Side-chain replacements in a nanobody against Mini-ribonuclease 3

The starting design is a 118-residue nanobody modelled against helices and a loop of bacterial Mini-ribonuclease 3. Every structure and binding effect here is computed rather than measured.

Target sequence: MQTLTEKQVNAYSPLALAFLGDSVYECMMRSRILGSANMPNAKLHNLTIRRVCAEYQSAAVDVILPMLTEQEQTVLRRGRNATGNTVPKHADVQTYRRATALECLFGYLHLLGRQDRLEELFAPIWNMELPTEE

Starting design: EVQLVESGGGLVQPGGSLTLSCAASGFTFSDYAMAWYRQAPGKKRELVAGISSFGYTFYMDSVKGRFTISRDNAKNSVYLQMNSLRAEDTAVYYCAANNFDGDEWQYWGQGTLVTVSS

The two are predicted to dock like this:
Amino acid sequence: MQTLTEKQVNAYSPLALAFLGDSVYECMMRSRILGSANMPNAKLHNLTIRRVCAEYQSAAVDVILPMLTEQEQTVLRRGRNATGNTVPKHADVQTYRRATALECLFGYLHLLGRQDRLEELFAPIWNMELPTEE
Amino acid sequence: EVQLVESGGGLVQPGGSLTLSCAASGFTFSDYAMAWYRQAPGKKRELVAGISSFGYTFYMDSVKGRFTISRDNAKNSVYLQMNSLRAEDTAVYYCAANNFDGDEWQYWGQGTLVTVSS
Repeated sequence: MQTLTEKQVNAYSPLALAFLGDSVYECMMRSRILGSANMPNAKLHNLTIRRVCAEYQSAAVDVILPMLTEQEQTVLRRGRNATGNTVPKHADVQTYRRATALECLFGYLHLLGRQDRLEELFAPIWNMELPTEE
Repeated sequence: EVQLVESGGGLVQPGGSLTLSCAASGFTFSDYAMAWYRQAPGKKRELVAGISSFGYTFYMDSVKGRFTISRDNAKNSVYLQMNSLRAEDTAVYYCAANNFDGDEWQYWGQGTLVTVSS
């Protein structure tokens, strides 16, 4: 397991951090989903998709904003402002940028070895309620 | 000019209910996450409940199951239904809006006082 200094982690581009953070977030989400319910594999997949999509990740930013330190907010901004990735054709640009920001922060904390902080931030994200279907 | 105007606060007995409303203007309401914060005397302002532009909701632990946030994009309004009120819910409640363009919740209302007292 690789734990890096803050200087080393900040040397990565925001998109590289988001690349890693995508997997970190999904692993944490899938672990929660699997641990919370005895359900068919198709239902596990559907729950996962709804909670790892850009829309859910964008909403997660709003949930964690009041919890973030100044440095964590800086990392989030770097991820939001990153260039180079194309926006998926079905997603709003702001939604995609906010999802990337979240993933950037998760990658950053993961490389610092801050699993305690990742769990602290993830708990309220997990506890968000999906919209009523209408 | 952006405005968030809260209403519905008042005095209520423990176990009672109130509905807070926030009317918004001056921005494209449907693009913003909306939230209710509260601040008791001598305490930090704290997030109570929020609703994203896509309808995802989130709640602080102490109000989950008692409070319900909702929004009506046609009326540019967000609501907080508060049930089973407790003395510790006494606070000034603020409506807030955010589109992630800044580093924090960007717009704030003036607040409405909720007092829960027997």

Residues are numbered sequentially, not by an antibody scheme. In the binder's CDR2 loop, Phe54, Tyr56 and Phe58 lie along the target helix spanning Glu55 to Val63. In CDR3, Asn98 and Trp105 meet target Asp62, while Phe100 sits among target Val61, Leu76, Arg80, Arg98 and Ala101. Each design is made from, and compared with, the best so far, called the reference.

Does F58I/F100L strengthen the binder's hold on the target?

Prediction: No, binding gets weaker. Binder Phe58 rests on target Asp62, Val63 and Met128, and Phe100 fills the patch around target Leu76. Smaller aliphatic groups may cover these surfaces less well, but the new design has no reliable pose to confirm this. The start remains the reference.

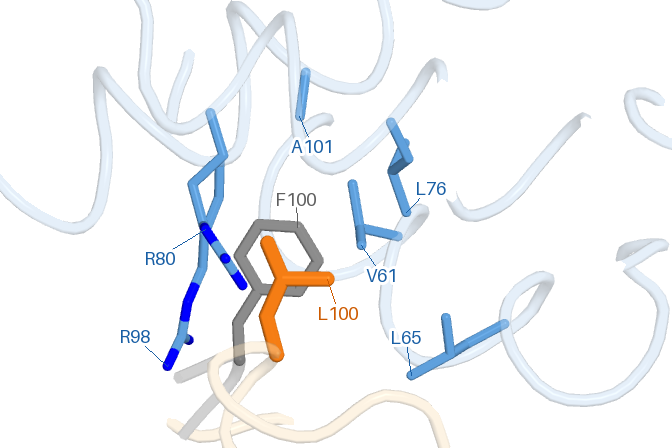
F100L near target Val61, Leu76 and Arg80, with the old side chain gray, the new one orange and target residues blue. These views use one predicted model apiece and draw its polar contacts as dashes; the text counts only contacts that most of the models share.

Does F58G/F100D impair binding to the target?

Prediction: Yes, binding is severely impaired. The same two rings go, and the binder cannot be placed with confidence. Glycine offers no side chain to target Val63, and aspartate would bring charge beside target Val61 and Leu76; either could be costly.

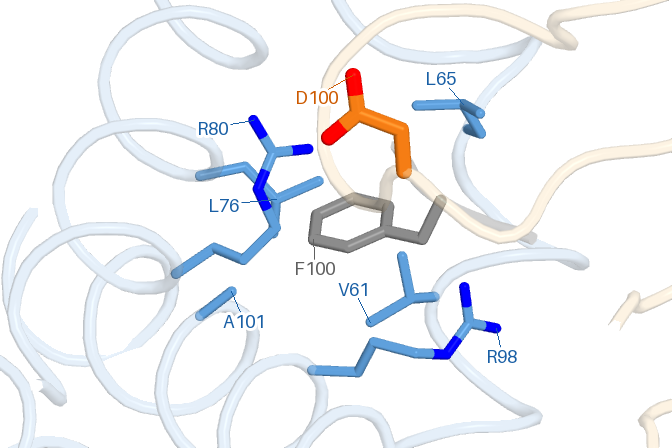
F100D among target Val61, Leu76, Arg80 and Arg98.

True or false: F58R/Y59N would boost the binder's affinity.

Prediction: False; affinity drops sharply. Binder Phe58 and Tyr59 lean on target Met128 and Glu129, respectively. Polar replacements plausibly sacrifice that packing, although their own contacts are uncertain.

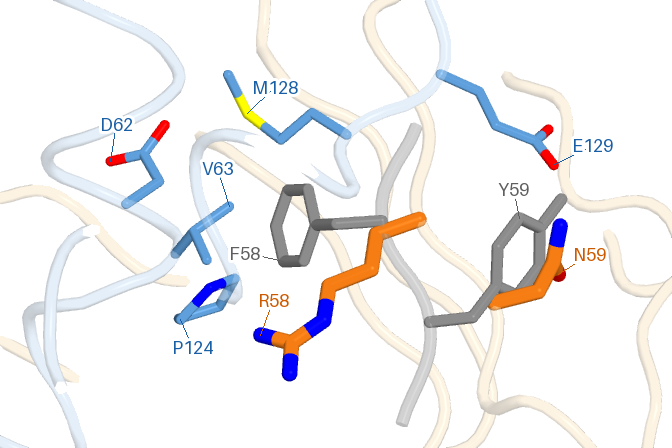
F58R/Y59N beside target Val63, Met128 and Glu129.

Does Y56R/F58I tighten the binder's grip?

Prediction: No, the grip loosens. Binder Tyr56 spans target Glu55, Tyr56, Ala59, Leu130 and Pro131. Arginine might complement the glutamate but probably fits the nonpolar remainder poorly. With the ring at 58 also gone and no dependable pose, the causes cannot be separated.

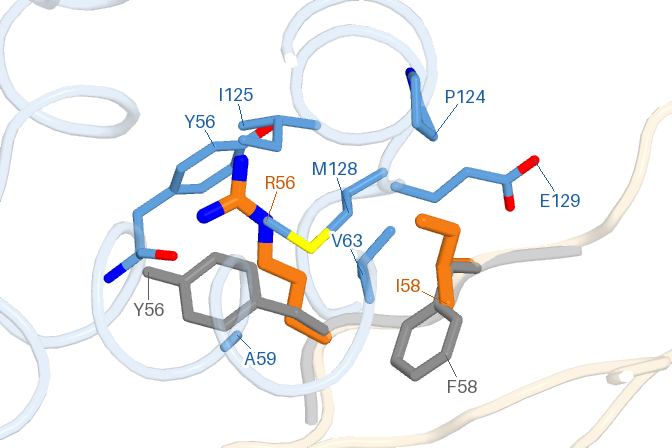
Y56R/F58I laid onto the reference pose, near target Tyr56, Ala59 and Val63.

Does Y56E/F100W harm binding?

Prediction: Yes, binding suffers greatly. The new contacts are unresolved. Glutamate replaces a broad ring and may repel target Glu55, while tryptophan needs more room than binder Phe100 occupies beside target Leu76.

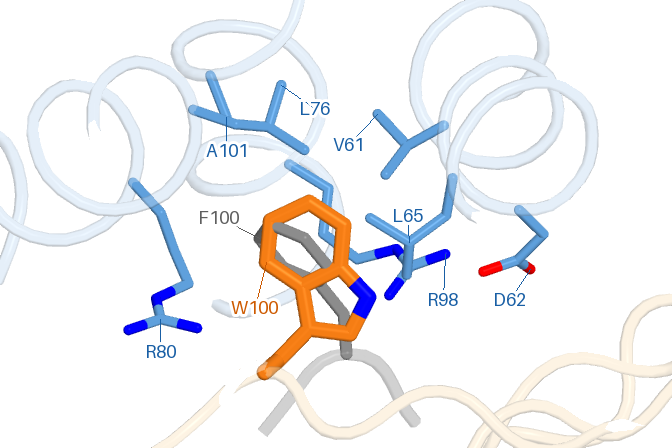
F100W near target Val61, Leu76 and Arg98.

True or false: S52Y/F100D would raise affinity.

Prediction: False; affinity falls a long way. Small binder Ser52 sits against target Ala59, where tyrosine could crowd the interface, and aspartate cannot reproduce the packing of Phe100. No trustworthy pose tests either idea.

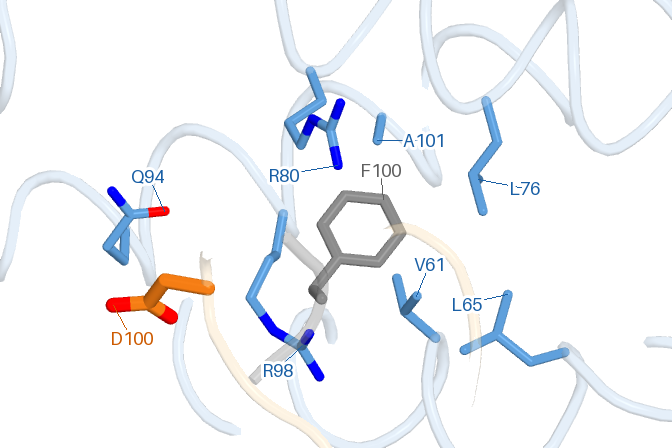
F100D laid onto the reference pose, near target Val61, Arg80 and Arg98.

Does N98K/D101E strengthen binding?

Prediction: No, binding becomes much weaker. Binder Asn98 hydrogen-bonds to target Asp62, and Asp101 makes a backbone hydrogen bond to target Arg80. Lysine may be too long for the first site despite its attractive charge, though the new arrangement is uncertain.

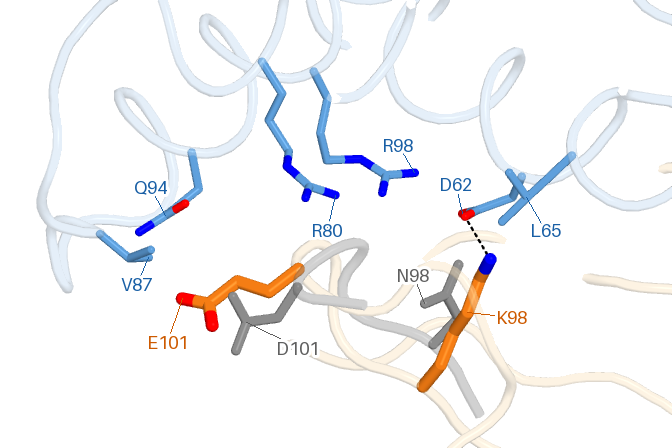
N98K/D101E with target Asp62, Arg80 and Gln94.

Does Y56E/F58V impair binding?

Prediction: Yes, heavily. Binder Tyr56 and Phe58 both bridge the target's Ala59 helix and its Met128 to Pro131 loop. An acid and a short branched group probably cannot do so, and no clear pose emerges.

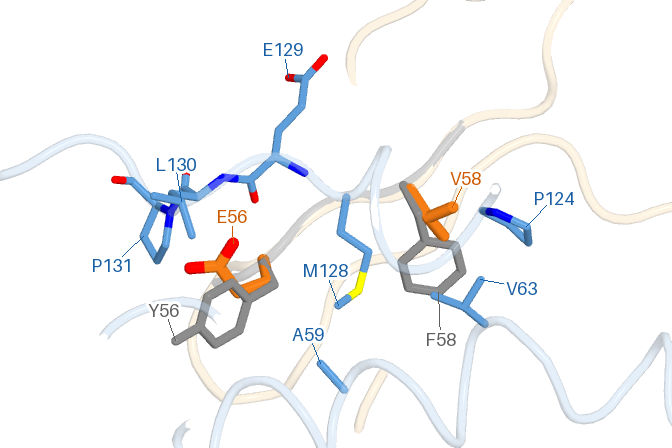
Y56E/F58V laid onto the reference pose, near target Ala59, Val63 and Leu130.

True or false: F100W/D103Y would increase affinity.

Prediction: False; affinity stays about level. Binder Trp100 leaves the old phenylalanine site for target Gln94. Tyr103 gives up the aspartate's salt bridge to target Arg77 but spreads over Val61, Leu65, Leu76, Arg77 and Arg80. Gains and losses seem to cancel, and the start is still the reference.

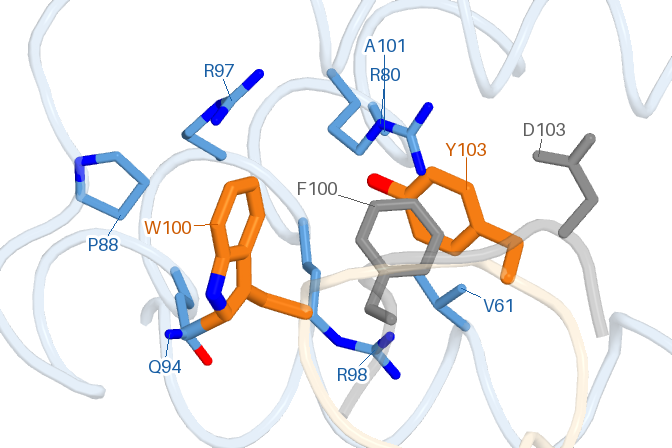
F100W/D103Y near target Val61, Arg80 and Gln94, with the old binder laid onto the new pose.

Does F100Q/E104Q strengthen the binder's hold?

Prediction: Yes, binding strengthens. Binder Gln100 only grazes target Gln94, abandoning the ring's extensive packing, and Gln104 brushes target Leu65, whereas the glutamate had no steady partner. These contacts do not explain the gain. Both replacements enter the reference.

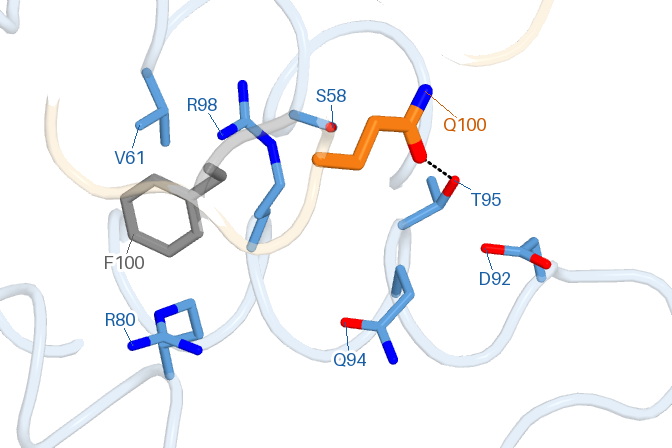
F100Q near target Val61, Arg80 and Gln94.

Does Y56M/Q104M weaken binding?

Prediction: Yes, binding is impaired. Binder Met56 keeps most of the tyrosine's neighbours but misses target Pro131, while Met104 skims target Leu65 and now Gln73. Reduced coverage of the loop is a possible cause. Neither replacement is kept.

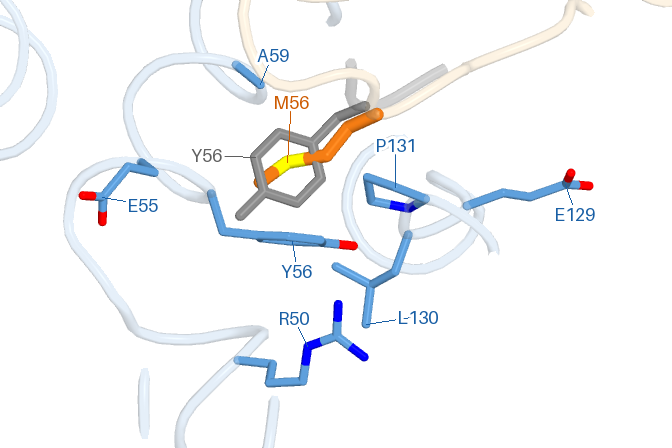
Y56M beside target Glu55, Tyr56, Leu130 and Pro131.

True or false: F58Y/D103T would boost affinity.

Prediction: True, affinity goes up. Binder Tyr58 stays on target Val63 and exchanges Met128 for Pro124. Thr103 loses the salt bridge but lies against target Leu76 as well as Arg77. Elsewhere, binder Leu47 and Tyr56 gain target Val63 and Met128, respectively, and Gln100 gains a backbone hydrogen bond to target Arg98. Better packing may outweigh the lost charge pair. This design becomes the reference.

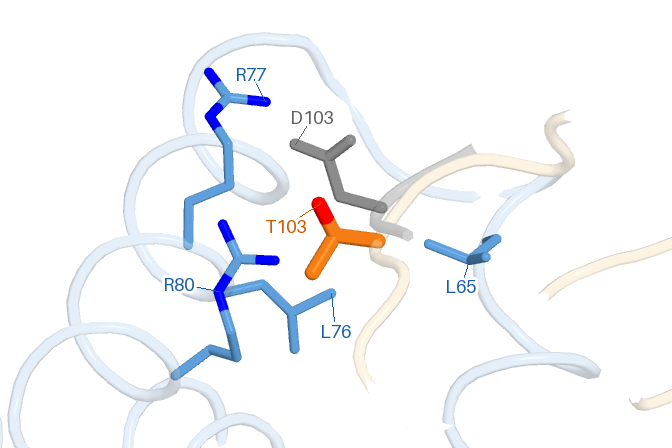
D103T beside target Leu65, Leu76 and Arg77.

Does D101G/W105L improve the hold on the target?

Prediction: No, the hold weakens. Binder Gly101 retains the backbone bond to target Arg80 but loses Gln94. Leu105 scarcely reaches target Leu65 and lacks the tryptophan's packing on Asp62 and hydrogen bond to its backbone. These losses, with several elsewhere, probably add up.

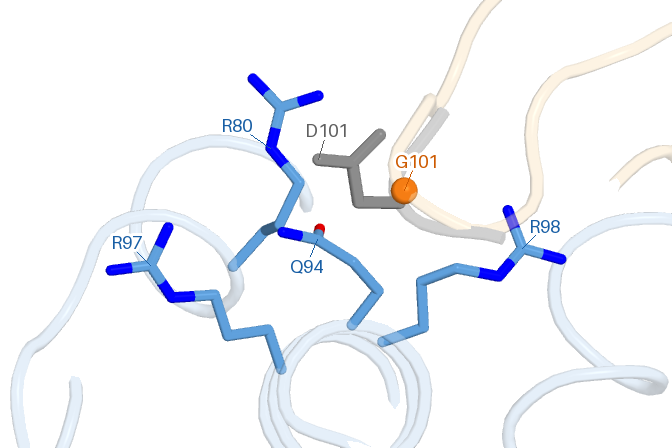
D101G near target Arg80, Gln94 and Arg98.

Does Y56D/D101W impair binding?

Prediction: Yes, by a wide margin. Aspartate would put a short acid near target Glu55 in place of a well-packed ring, and tryptophan adds bulk where binder Asp101 meets target Gln94. Without a credible pose, both explanations are tentative.

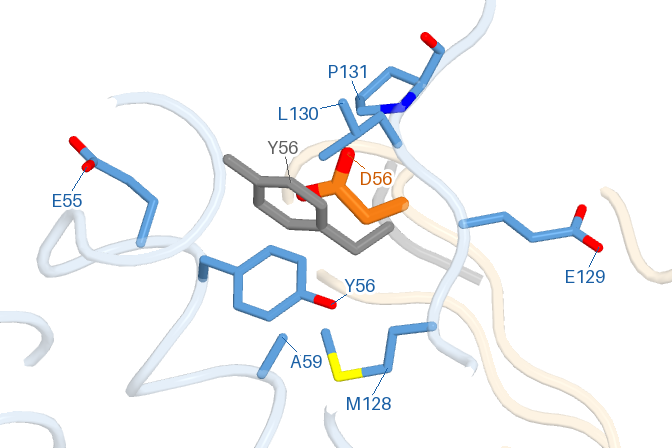
Y56D laid onto the reference pose, near target Glu55, Ala59 and Pro131.

True or false: T57K/W105F would raise affinity.

Prediction: False; affinity goes down. Binder Lys57 preserves the backbone pairing with target Glu129. Phe105 still touches target Asp62 but loses Leu65 and has no ring NH to donate a hydrogen bond, making it the likelier cause. Some contacts elsewhere also disappear, and the reference stands.

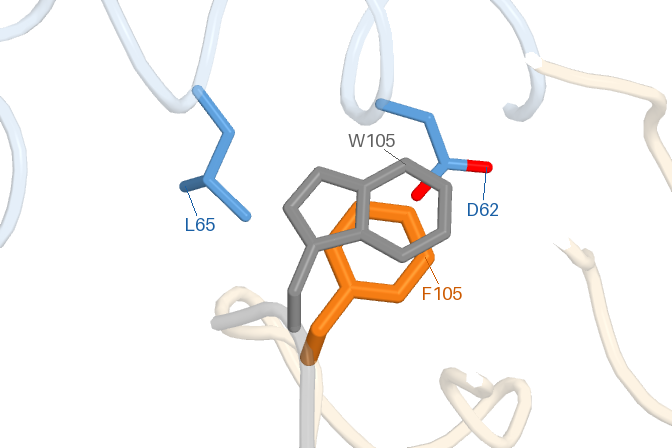
W105F beside target Asp62 and Leu65.

Does T57K/G102M strengthen binding?

Prediction: Yes, binding improves. Binder Lys57 again keeps its backbone pairing. Gly102 offered only a backbone hydrogen bond to target Arg98, whereas Met102 nestles among Val61, Leu76, Arg77, Arg80 and Arg98, largely the site Phe100 once filled. Binder Thr103 also reaches target Gln73. Refilling that site probably outweighs the backbone bonds lost at binder positions 100 to 102, though methionine is not tested alone. Both replacements are carried forward.

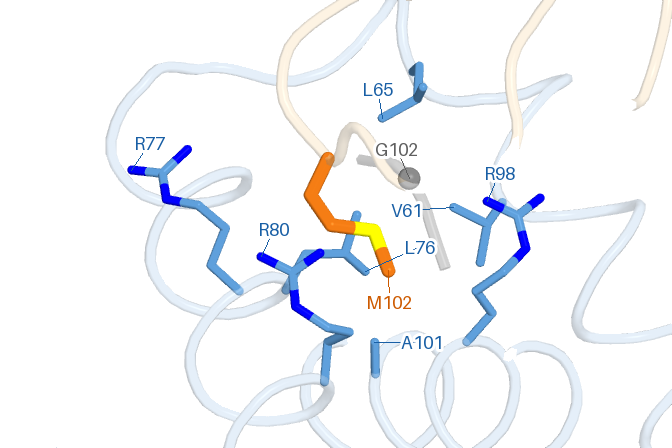
G102M among target Val61, Leu76 and Arg80, with the old binder laid onto the new pose.

Does M102I/W105F damage binding?

Prediction: Yes, severely. Of the methionine's partners, binder Ile102 retains only target Leu76 and Arg80, suggesting that reach and flexibility matter alongside hydrophobicity. Phe105 again forfeits the bond to the backbone of target Asp62, so both replacements may contribute.

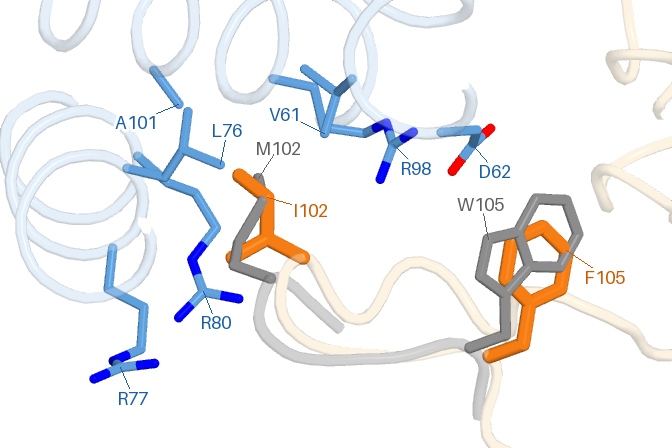
M102I/W105F near target Asp62, Leu76 and Arg80.

True or false: Y56M/Y58L would boost affinity.

Prediction: False; affinity falls steeply. Binder Tyr56 covers the surface from target Ala59 to Pro131, and Tyr58 covers target Val63 and Pro124. The new contacts cannot be assigned reliably, but nonpolar chains appear to be poor substitutes for these flat rings.

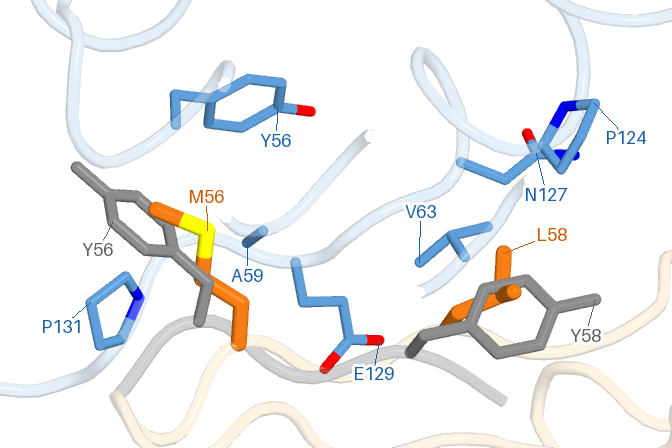
Y56M/Y58L near target Ala59, Val63, Pro124 and Pro131.

The best design overall carries T57K/F58Y/F100Q/G102M/D103T/E104Q. It is predicted to bind far better than the start, with moderate confidence in its modelled interface.

Final design: EVQLVESGGGLVQPGGSLTLSCAASGFTFSDYAMAWYRQAPGKKRELVAGISSFGYKYYMDSVKGRFTISRDNAKNSVYLQMNSLRAEDTAVYYCAANNQDMTQWQYWGQGTLVTVSS

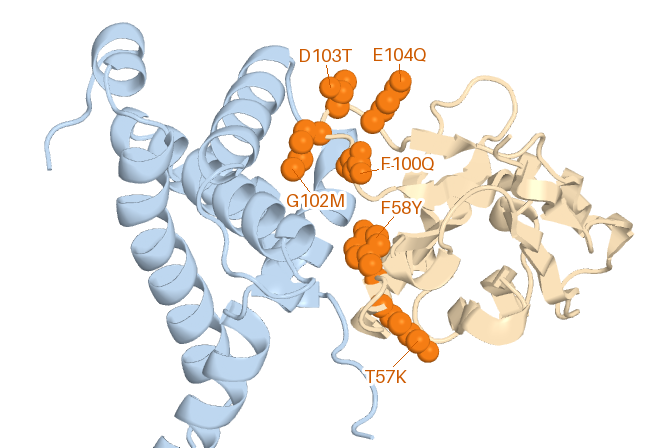
The final complex, with the target pale blue, the binder pale orange and side chains that differ from the start as orange spheres.

Against this target, the predictions favor aromatic rings at binder positions 56 and 58, with tyrosines covering the surface around target Ala59, Val63, Pro124 and Pro131. Position 57 pairs through its backbone and accepts threonine or lysine. In CDR3, they favor a long, flexible, nonpolar side chain at 102 reaching target Val61 and Leu76, with Asn98 and Trp105 hydrogen-bonding to target Asp62. Neutral polar residues serve at 100, 103 and 104.

The predictions argue against acids at 56 or 100, nonaromatic residues at 56 or 58, a short branched chain at 102, and loss of the tryptophan at 105. Because the replacements come in pairs, each preference for a single position remains an inference.